Mutating a minibinder against a Stenotrophomonas DUF5710 domain-containing protein

Target sequence: MMAQYFHVPYSDKDKARELGARFDGDTKHWYADTVECIEKMRLHFDPITNPNPITTLIGEDRTFGGNHLHITMVPMSCWMRSVKACLDPSDWKRLSAGLRQRSNHTCELCGAKEDQKRSEYLDVIARWEYSDTGNVQTLKRFVSACQMCVRATNYGYSKLTSSETEVRHHFKATNGCDDDFLDKHIIEAFGLWTQRSANNQKWTMDLSLLSNNGIRLANKGGA

Starting binder sequence: MDMEEYYEKELLRISIRIDGLTRLYWELKDNNKDKEAQKILEEEIEELQKEFFELLKEYKEYRKR

Folding the sequences together gives this model.
Amino acid sequence: MMAQYFHVPYSDKDKARELGARFDGDTKHWYADTVECIEKMRLHFDPITNPNPITTLIGEDRTFGGNHLHITMVPMSCWMRSVKACLDPSDWKRLSAGLRQRSNHTCELCGAKEDQKRSEYLDVIARWEYSDTGNVQTLKRFVSACQMCVRATNYGYSKLTSSETEVRHHFKATNGCDDDFLDKHIIEAFGLWTQRSANNQKWTMDLSLLSNNGIRLANKGGA
Amino acid sequence: MDMEEYYEKELLRISIRIDGLTRLYWELKDNNKDKEAQKILEEEIEELQKEFFELLKEYKEYRKR
Repeated sequence: MMAQYFHVPYSDKDKARELGARFDGDTKHWYADTVECIEKMRLHFDPITNPNPITTLIGEDRTFGGNHLHITMVPMSCWMRSVKACLDPSDWKRLSAGLRQRSNHTCELCGAKEDQKRSEYLDVIARWEYSDTGNVQTLKRFVSACQMCVRATNYGYSKLTSSETEVRHHFKATNGCDDDFLDKHIIEAFGLWTQRSANNQKWTMDLSLLSNNGIRLANKGGA
Repeated sequence: MDMEEYYEKELLRISIRIDGLTRLYWELKDNNKDKEAQKILEEEIEELQKEFFELLKEYKEYRKR
């Protein structure tokens, strides 16, 4: 008997457990593995056809941007919802679980490992290529990164939230660089941001990496 | 002060602030939180964008001299 997976909102986890379902840590989904449990679960929850993690993305350039920490810049005319927000939650769970497994639950930028006891999990962040001649923003890869690396890539946000000192320290430690290097990197990143933001033409978003791997975009997620 | 240095410093300061506020805005919007704050951020970001482009235009005119 093949197991049947179900969509169970977190608030309903006790209900799923009461019905006899089990939680699969690899897929991050609840499943039923007896006919009786499957029938009970169907009365309350929608079944999931494919719970398997996505560990491989055909066409992904895993070398894009290297494994160094750098400030992520999104030009004014390119701001969009996160990739997570653009996807069905179950598809995002499959993608994020698979990519974190791919990195052996280790931050690809600084080497920090996930810590379940402290609820410290990796994020999966996108890396984009910007074509200035055609105004195309292309999804090139994902990186599994710890919370601190993610915060360090968001330099403008770190100043807004008064975490700049912590972010600067982490950036320097991760890349093996000093303040002079970091300051020049900031000036260069925001200079490029300015150049691209001054371009008033609309940018086209290329998400073919996802669609070519059978990952469905949510309707109206590109608005 | 050096006017070129003035323009570059102000453009940098404004761009960093726009980036930070925009990330906060999308964090709130994606999590469907604090819609009043979202509206305030939208207005502030729009005002800063206008200021940024006005200053950038001034800088470009200065460099032509």

The site on the target is mostly helical. It offers aromatic rings (W79, Y157, F190, W193) and other nonpolar side chains (M76, M80, L160, I187), along with polar groups such as N154, T194 and S197. The 65-residue binder meets it with two helices. All structures and binding outcomes here are computed, and none has been measured.

Each round mutates the parent sequence, meaning the best binder so far. Mutations are carried forward only where stated.

Round 1. Does S to Y at position 15 strengthen or weaken the complex with the target? Prediction: It weakens it greatly. In the binder's first helix, S15 rests against target W193. Tyrosine also reaches target M73 and F190, but binder I16 trades target F190 for G156, and binder L24 loses target Y157. The large ring probably disturbs the fit of the helix around it.

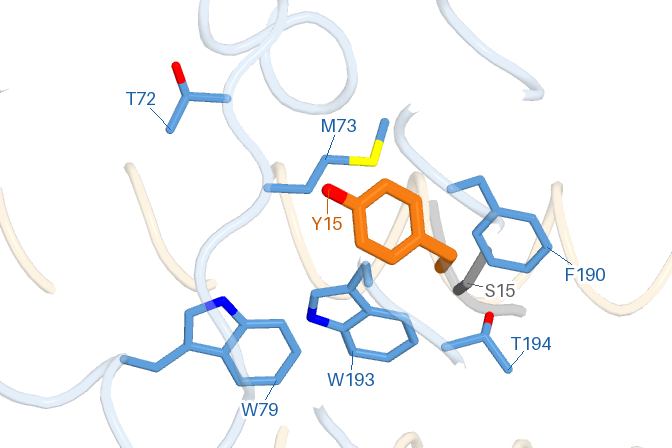
S to Y at position 15, with the old side chain in gray, the new one in orange, and target residues including M73, F190 and W193 in blue. The close-ups each come from a single predicted structure, whose polar contacts are dashed; a bond that most other predictions lack is treated as absent in the text.

Round 2. Is R to G at position 23 affinity-enhancing, affinity-reducing or neutral? Prediction: Affinity-reducing. This first-helix arginine hydrogen-bonds to target N154 and the backbone of T72, and lies against target Y157. Glycine only grazes that ring, and the salt bridge from binder D30 to target R81 disappears. Lost side-chain contact is a likely cause, and glycine also tends to destabilize helices.

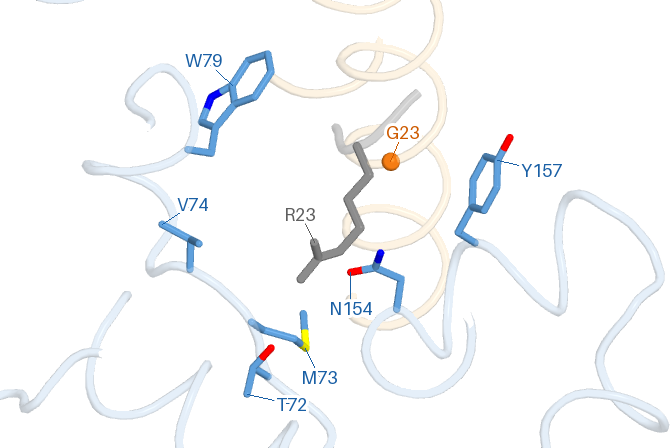
R to G at position 23, near target T72, N154 and Y157.

Round 3. If you ordered the variant with D to E at position 30 and F to L at position 52, should you expect better or worse binding than from the parent sequence? Prediction: Neither; it is about the same. In the first helix, binder E30 replaces the salt bridge to target R81 with hydrogen bonds to target S82. In the second, binder L52 keeps target W193 but gives up M76 and T194. The two changes may each matter little, or they may offset one another.

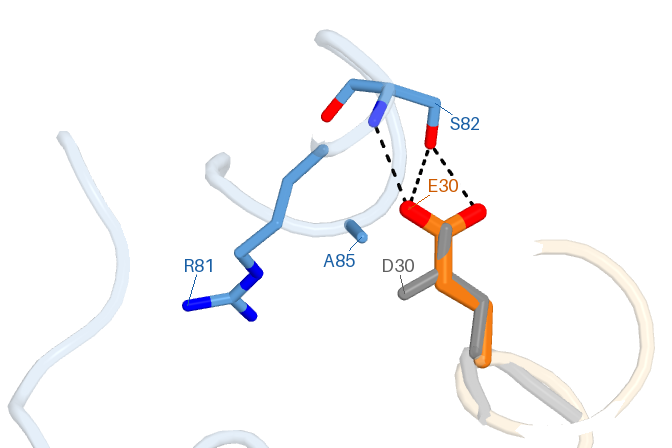
D to E at position 30, beside target R81, S82 and A85.

Round 4. True or false: F to H at position 52, together with F to Q at position 53, makes a weaker binder. Prediction: False; binding barely shifts. Binder H52 still lays a ring against target W193 and T194, while binder Q53 lets go of target M76, S197 and A198. Binder D19 and D30 gain hydrogen bonds to the target backbone, which might make up for the lost packing.

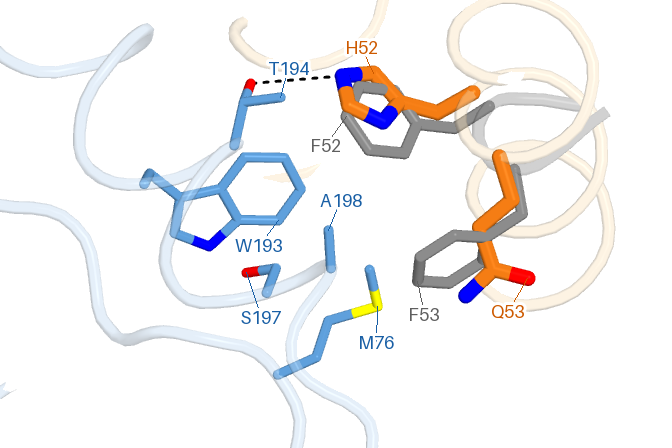
F to H at position 52 and F to Q at position 53, with target M76, W193, T194, S197 and A198.

Round 5. Suppose G to D at position 20 were present. Would this become a poorer binder? Prediction: Yes, a far poorer one. Binder G20, in the first helix, lightly brushes target G156, Y157 and L160. The variant cannot be placed reliably on the target, so its contacts are unknown. A plausible reading is that the helix passes too close here to admit a charged side chain.

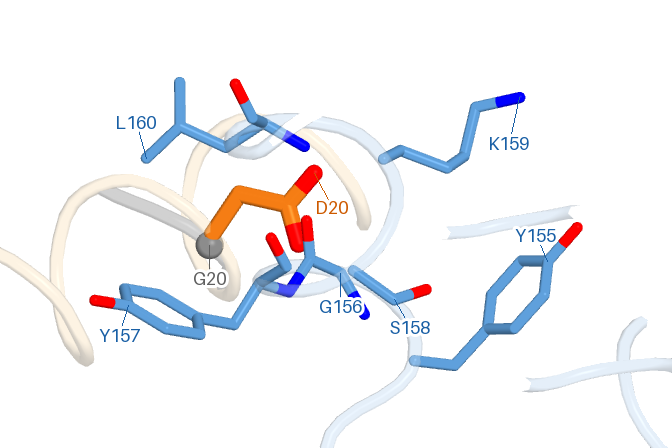
G to D at position 20, laid onto the parent's pose, with target G156, Y157 and L160.

Round 6. Is the variant with L to H at position 21 predicted to be the better binder? Prediction: No, it is comparable. Both side chains reach from the first helix to target L160, so this contact does not seem to require leucine. Among other adjustments, binder D19 gains a hydrogen bond to the backbone of target G156, and binder D30 loses its salt bridge.

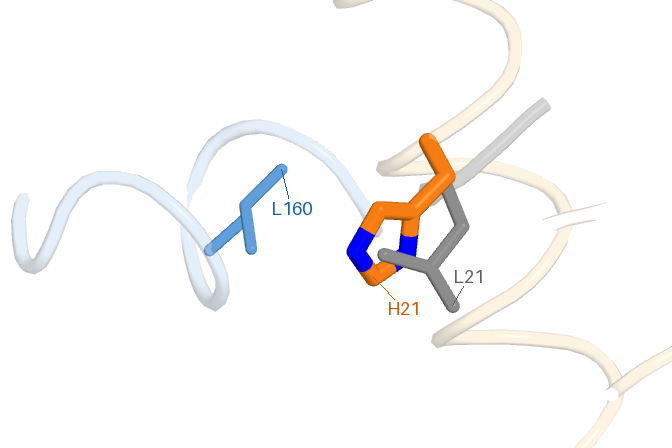
L to H at position 21, next to target L160.

Round 7. Does F to L at position 53 strengthen or weaken the complex? Prediction: It weakens it sharply. Leucine meets target T194 in place of M76, S197 and A198. Contacts also rearrange along the first helix: some appear, but binder I16 loses target F190 and binder W26 loses target M80. Since round 4 tolerates glutamine here alongside binder H52, this wider rearrangement may matter more than the missing ring alone.

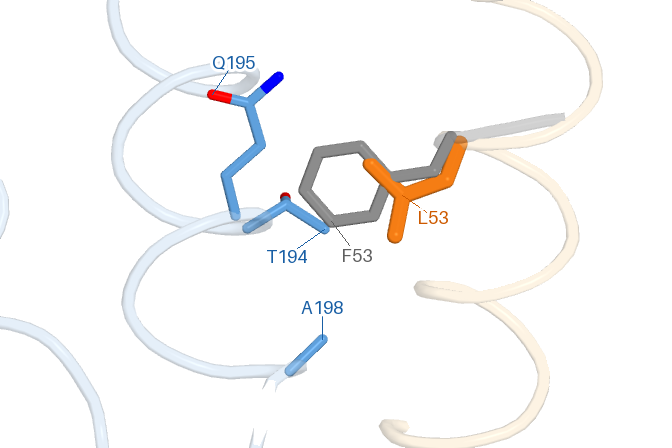
F to L at position 53, with the old binder laid onto the new pose beside target T194, Q195 and A198.

Round 8. How would you classify D to Y at position 19: affinity-enhancing, affinity-reducing or neutral? Prediction: Affinity-enhancing, and the variant becomes the parent sequence. The first-helix aspartate leans only on target F190, whereas tyrosine nestles among target W79, G156, L160, F190 and W193. An aromatic ring probably suits this largely nonpolar pocket better than a carboxylate, which is costly to remove from water. The binder also shifts on the target. Binder S15 leaves target W193 for F190 and a hydrogen bond to T194, binder E8 reaches target I187, and binder L21 parts from target L160. Binder R23 loses its hydrogen bond to target N154.

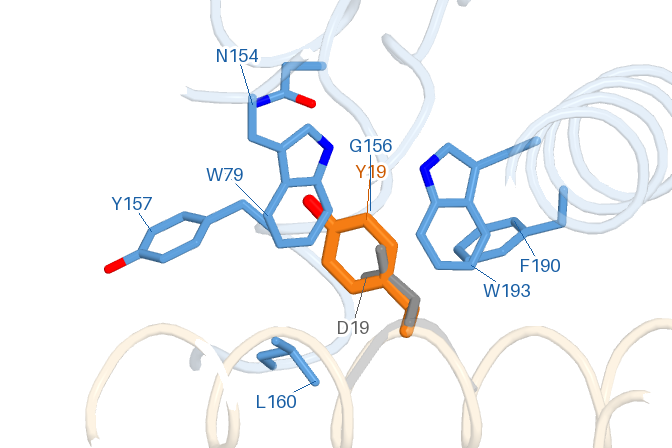
D to Y at position 19, with the old binder laid onto the new pose among target W79, G156, L160, F190 and W193.

Round 9. You are considering an order for the variant with L to M at position 12. Does it bind better or worse than the parent sequence? Prediction: Worse; binding drops steeply. Both residues reach from the first helix to target I186, I187 and F190, so the contacts do not explain the result. Branched leucine may simply fit more snugly than flexible methionine.

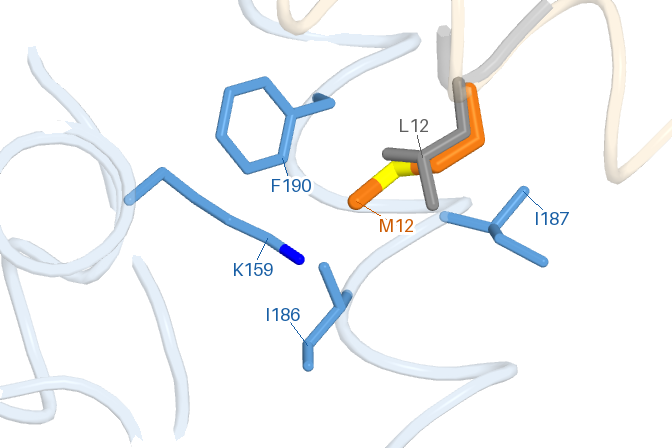
L to M at position 12, with target I186, I187 and F190.

Round 10. True or false: E to N at position 8 weakens binding to the target. Prediction: False; it hardly changes. Early in the first helix, binder E8 forms a salt bridge with target K184 and touches target I187. Asparagine keeps only the latter contact, suggesting that the charge pair adds little.

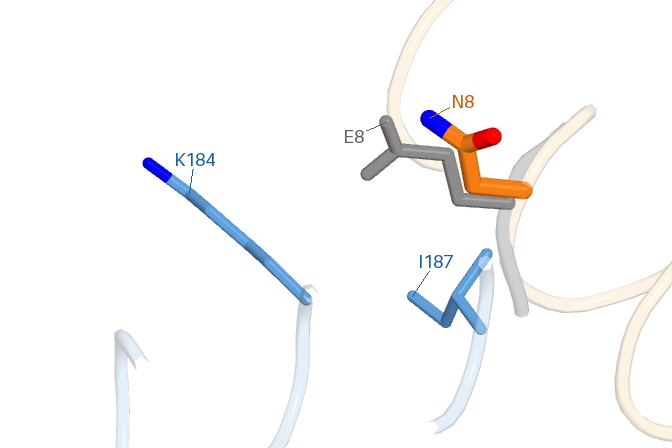
E to N at position 8, near target K184 and I187.

Round 11. Suppose R to F at position 23 and L to E at position 24 were both present. Would the binder be a poorer one? Prediction: No, a better one, and both mutations join the parent sequence. In the shifted pose, binder R23 lies against target W79 and L160. Phenylalanine keeps these and adds target Y157, while binder position 24 has no lasting target contact before or after. An uncharged ring plausibly suits these aromatic neighbors, but neither mutation is tried alone, so the gain belongs to the pair.

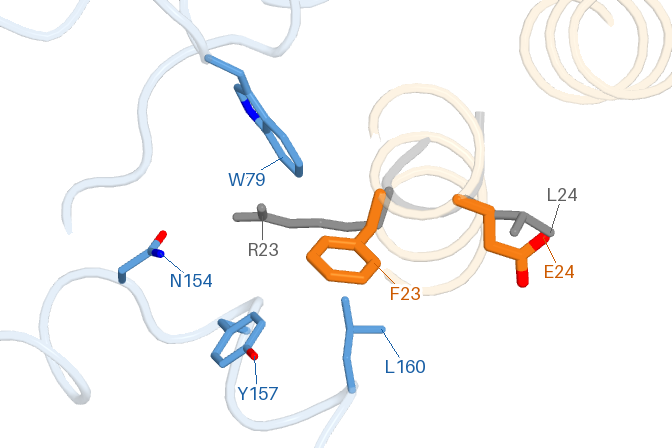
R to F at position 23 and L to E at position 24, with target W79, N154, Y157 and L160.

Round 12. Is the variant with T to M at position 22 expected to be the better binder? Prediction: No, it is much worse. Binder T22, in the first helix, sits against target M76 and W79. Methionine keeps target M76 but exchanges W79 for W193 and S197. The longer side chain may crowd a space that compact threonine fills well.

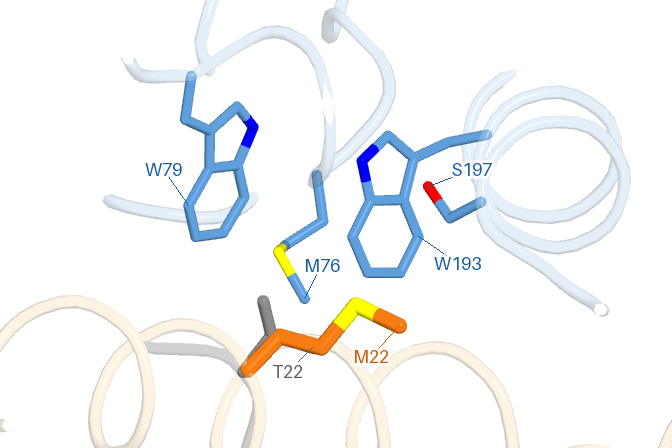
T to M at position 22, among target M76, W79, W193 and S197.

Round 13. Does Y to G at position 19 strengthen or weaken the complex? Prediction: It weakens it severely. In the parent sequence, binder Y19 fills its pocket and also hydrogen-bonds to target N154 and the backbone of Y157. Glycine has no side chain to do either job, and no dependable binding arrangement emerges for the variant. Together with round 8, this suggests that the tyrosine anchors the interface.

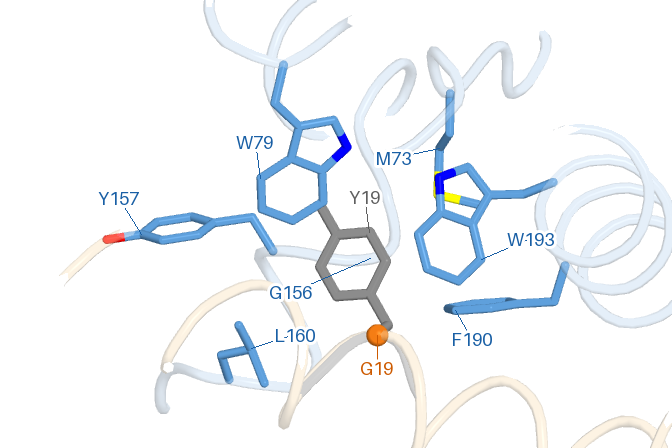
Y to G at position 19, laid onto the parent's pose, with target W79, Y157, L160, F190 and W193.

Round 14. Taken together, are D to T at position 2 and E to K at position 27 affinity-enhancing, affinity-reducing or neutral? Prediction: Neutral. Position 2 lies in a loop at the start of the binder, and position 27 in its first helix. Neither holds a consistent target contact before or after mutation, which probably explains why even a charge reversal is tolerated.

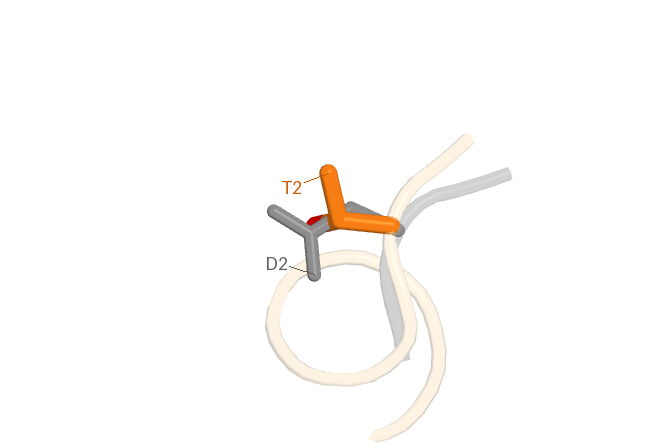
D to T at position 2, with no target residue near enough to be drawn.

Round 15. Before ordering the variant with F to Q at position 52, would you expect it to bind better or worse than the parent sequence? Prediction: Far worse. Binder F52 rests on target T194 and Q195. Glutamine stays on target T194 and hydrogen-bonds to it, but loses Q195. Binder F53 also comes away from target Q195 and A198, and binder E8 from target I187. Leucine and histidine are tolerated here in rounds 3 and 4, though with partner mutations and in the earlier pose. They may offer a packing surface that flexible, polar glutamine lacks, or the shifted pose may depend more on this position.

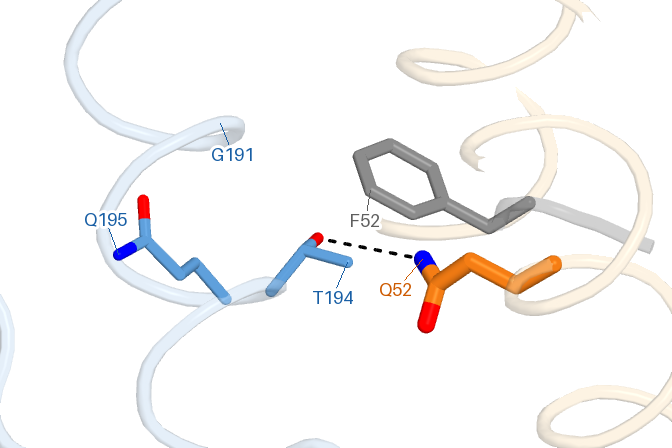
F to Q at position 52, beside target G191, T194 and Q195.

The best design overall comes from round 11. It carries D to Y at position 19, R to F at position 23 and L to E at position 24. It is predicted to bind far better than the starting design, and its interface is modelled with confidence.

Final binder sequence: MDMEEYYEKELLRISIRIYGLTFEYWELKDNNKDKEAQKILEEEIEELQKEFFELLKEYKEYRKR

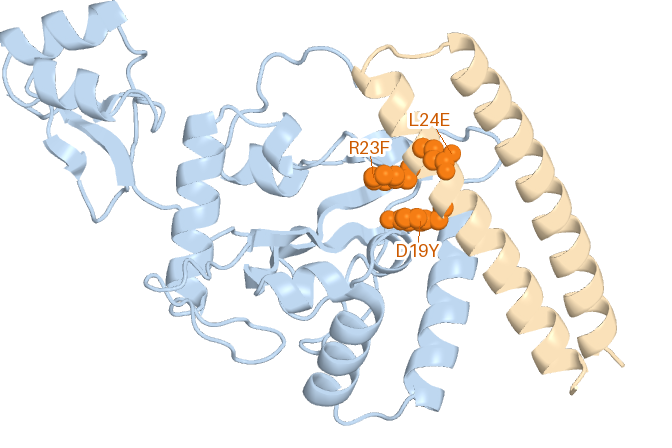
The whole final complex, with the target in pale blue, the binder in pale orange, and side chains that differ from the start as orange spheres.

What does this target want from a binder? The predictions favor a first helix that presents well-fitted nonpolar side chains, centered on a tyrosine at position 19 that sits among target W79, L160, F190 and W193 and forms hydrogen bonds there. They also favor binder F23, against target W79 and Y157, in combination with binder E24. Leucine is preferred at position 12, against target I187 and F190, and binder I16, I18 and W26 extend the contact surface, although they are never varied. On the second helix, the predictions support keeping binder F52 and F53 against the stretch of target from T194 to A198.

Extra bulk does not help everywhere: the predictions favor the small binder residues S15, G20 and T22 over tyrosine, aspartate and methionine, respectively. They also argue against glycine at position 19 or 23, methionine at 12, glutamine at 52 and leucine at 53. Binder positions 2, 8, 21, 27 and 30 appear more forgiving, at least for the mutations tried.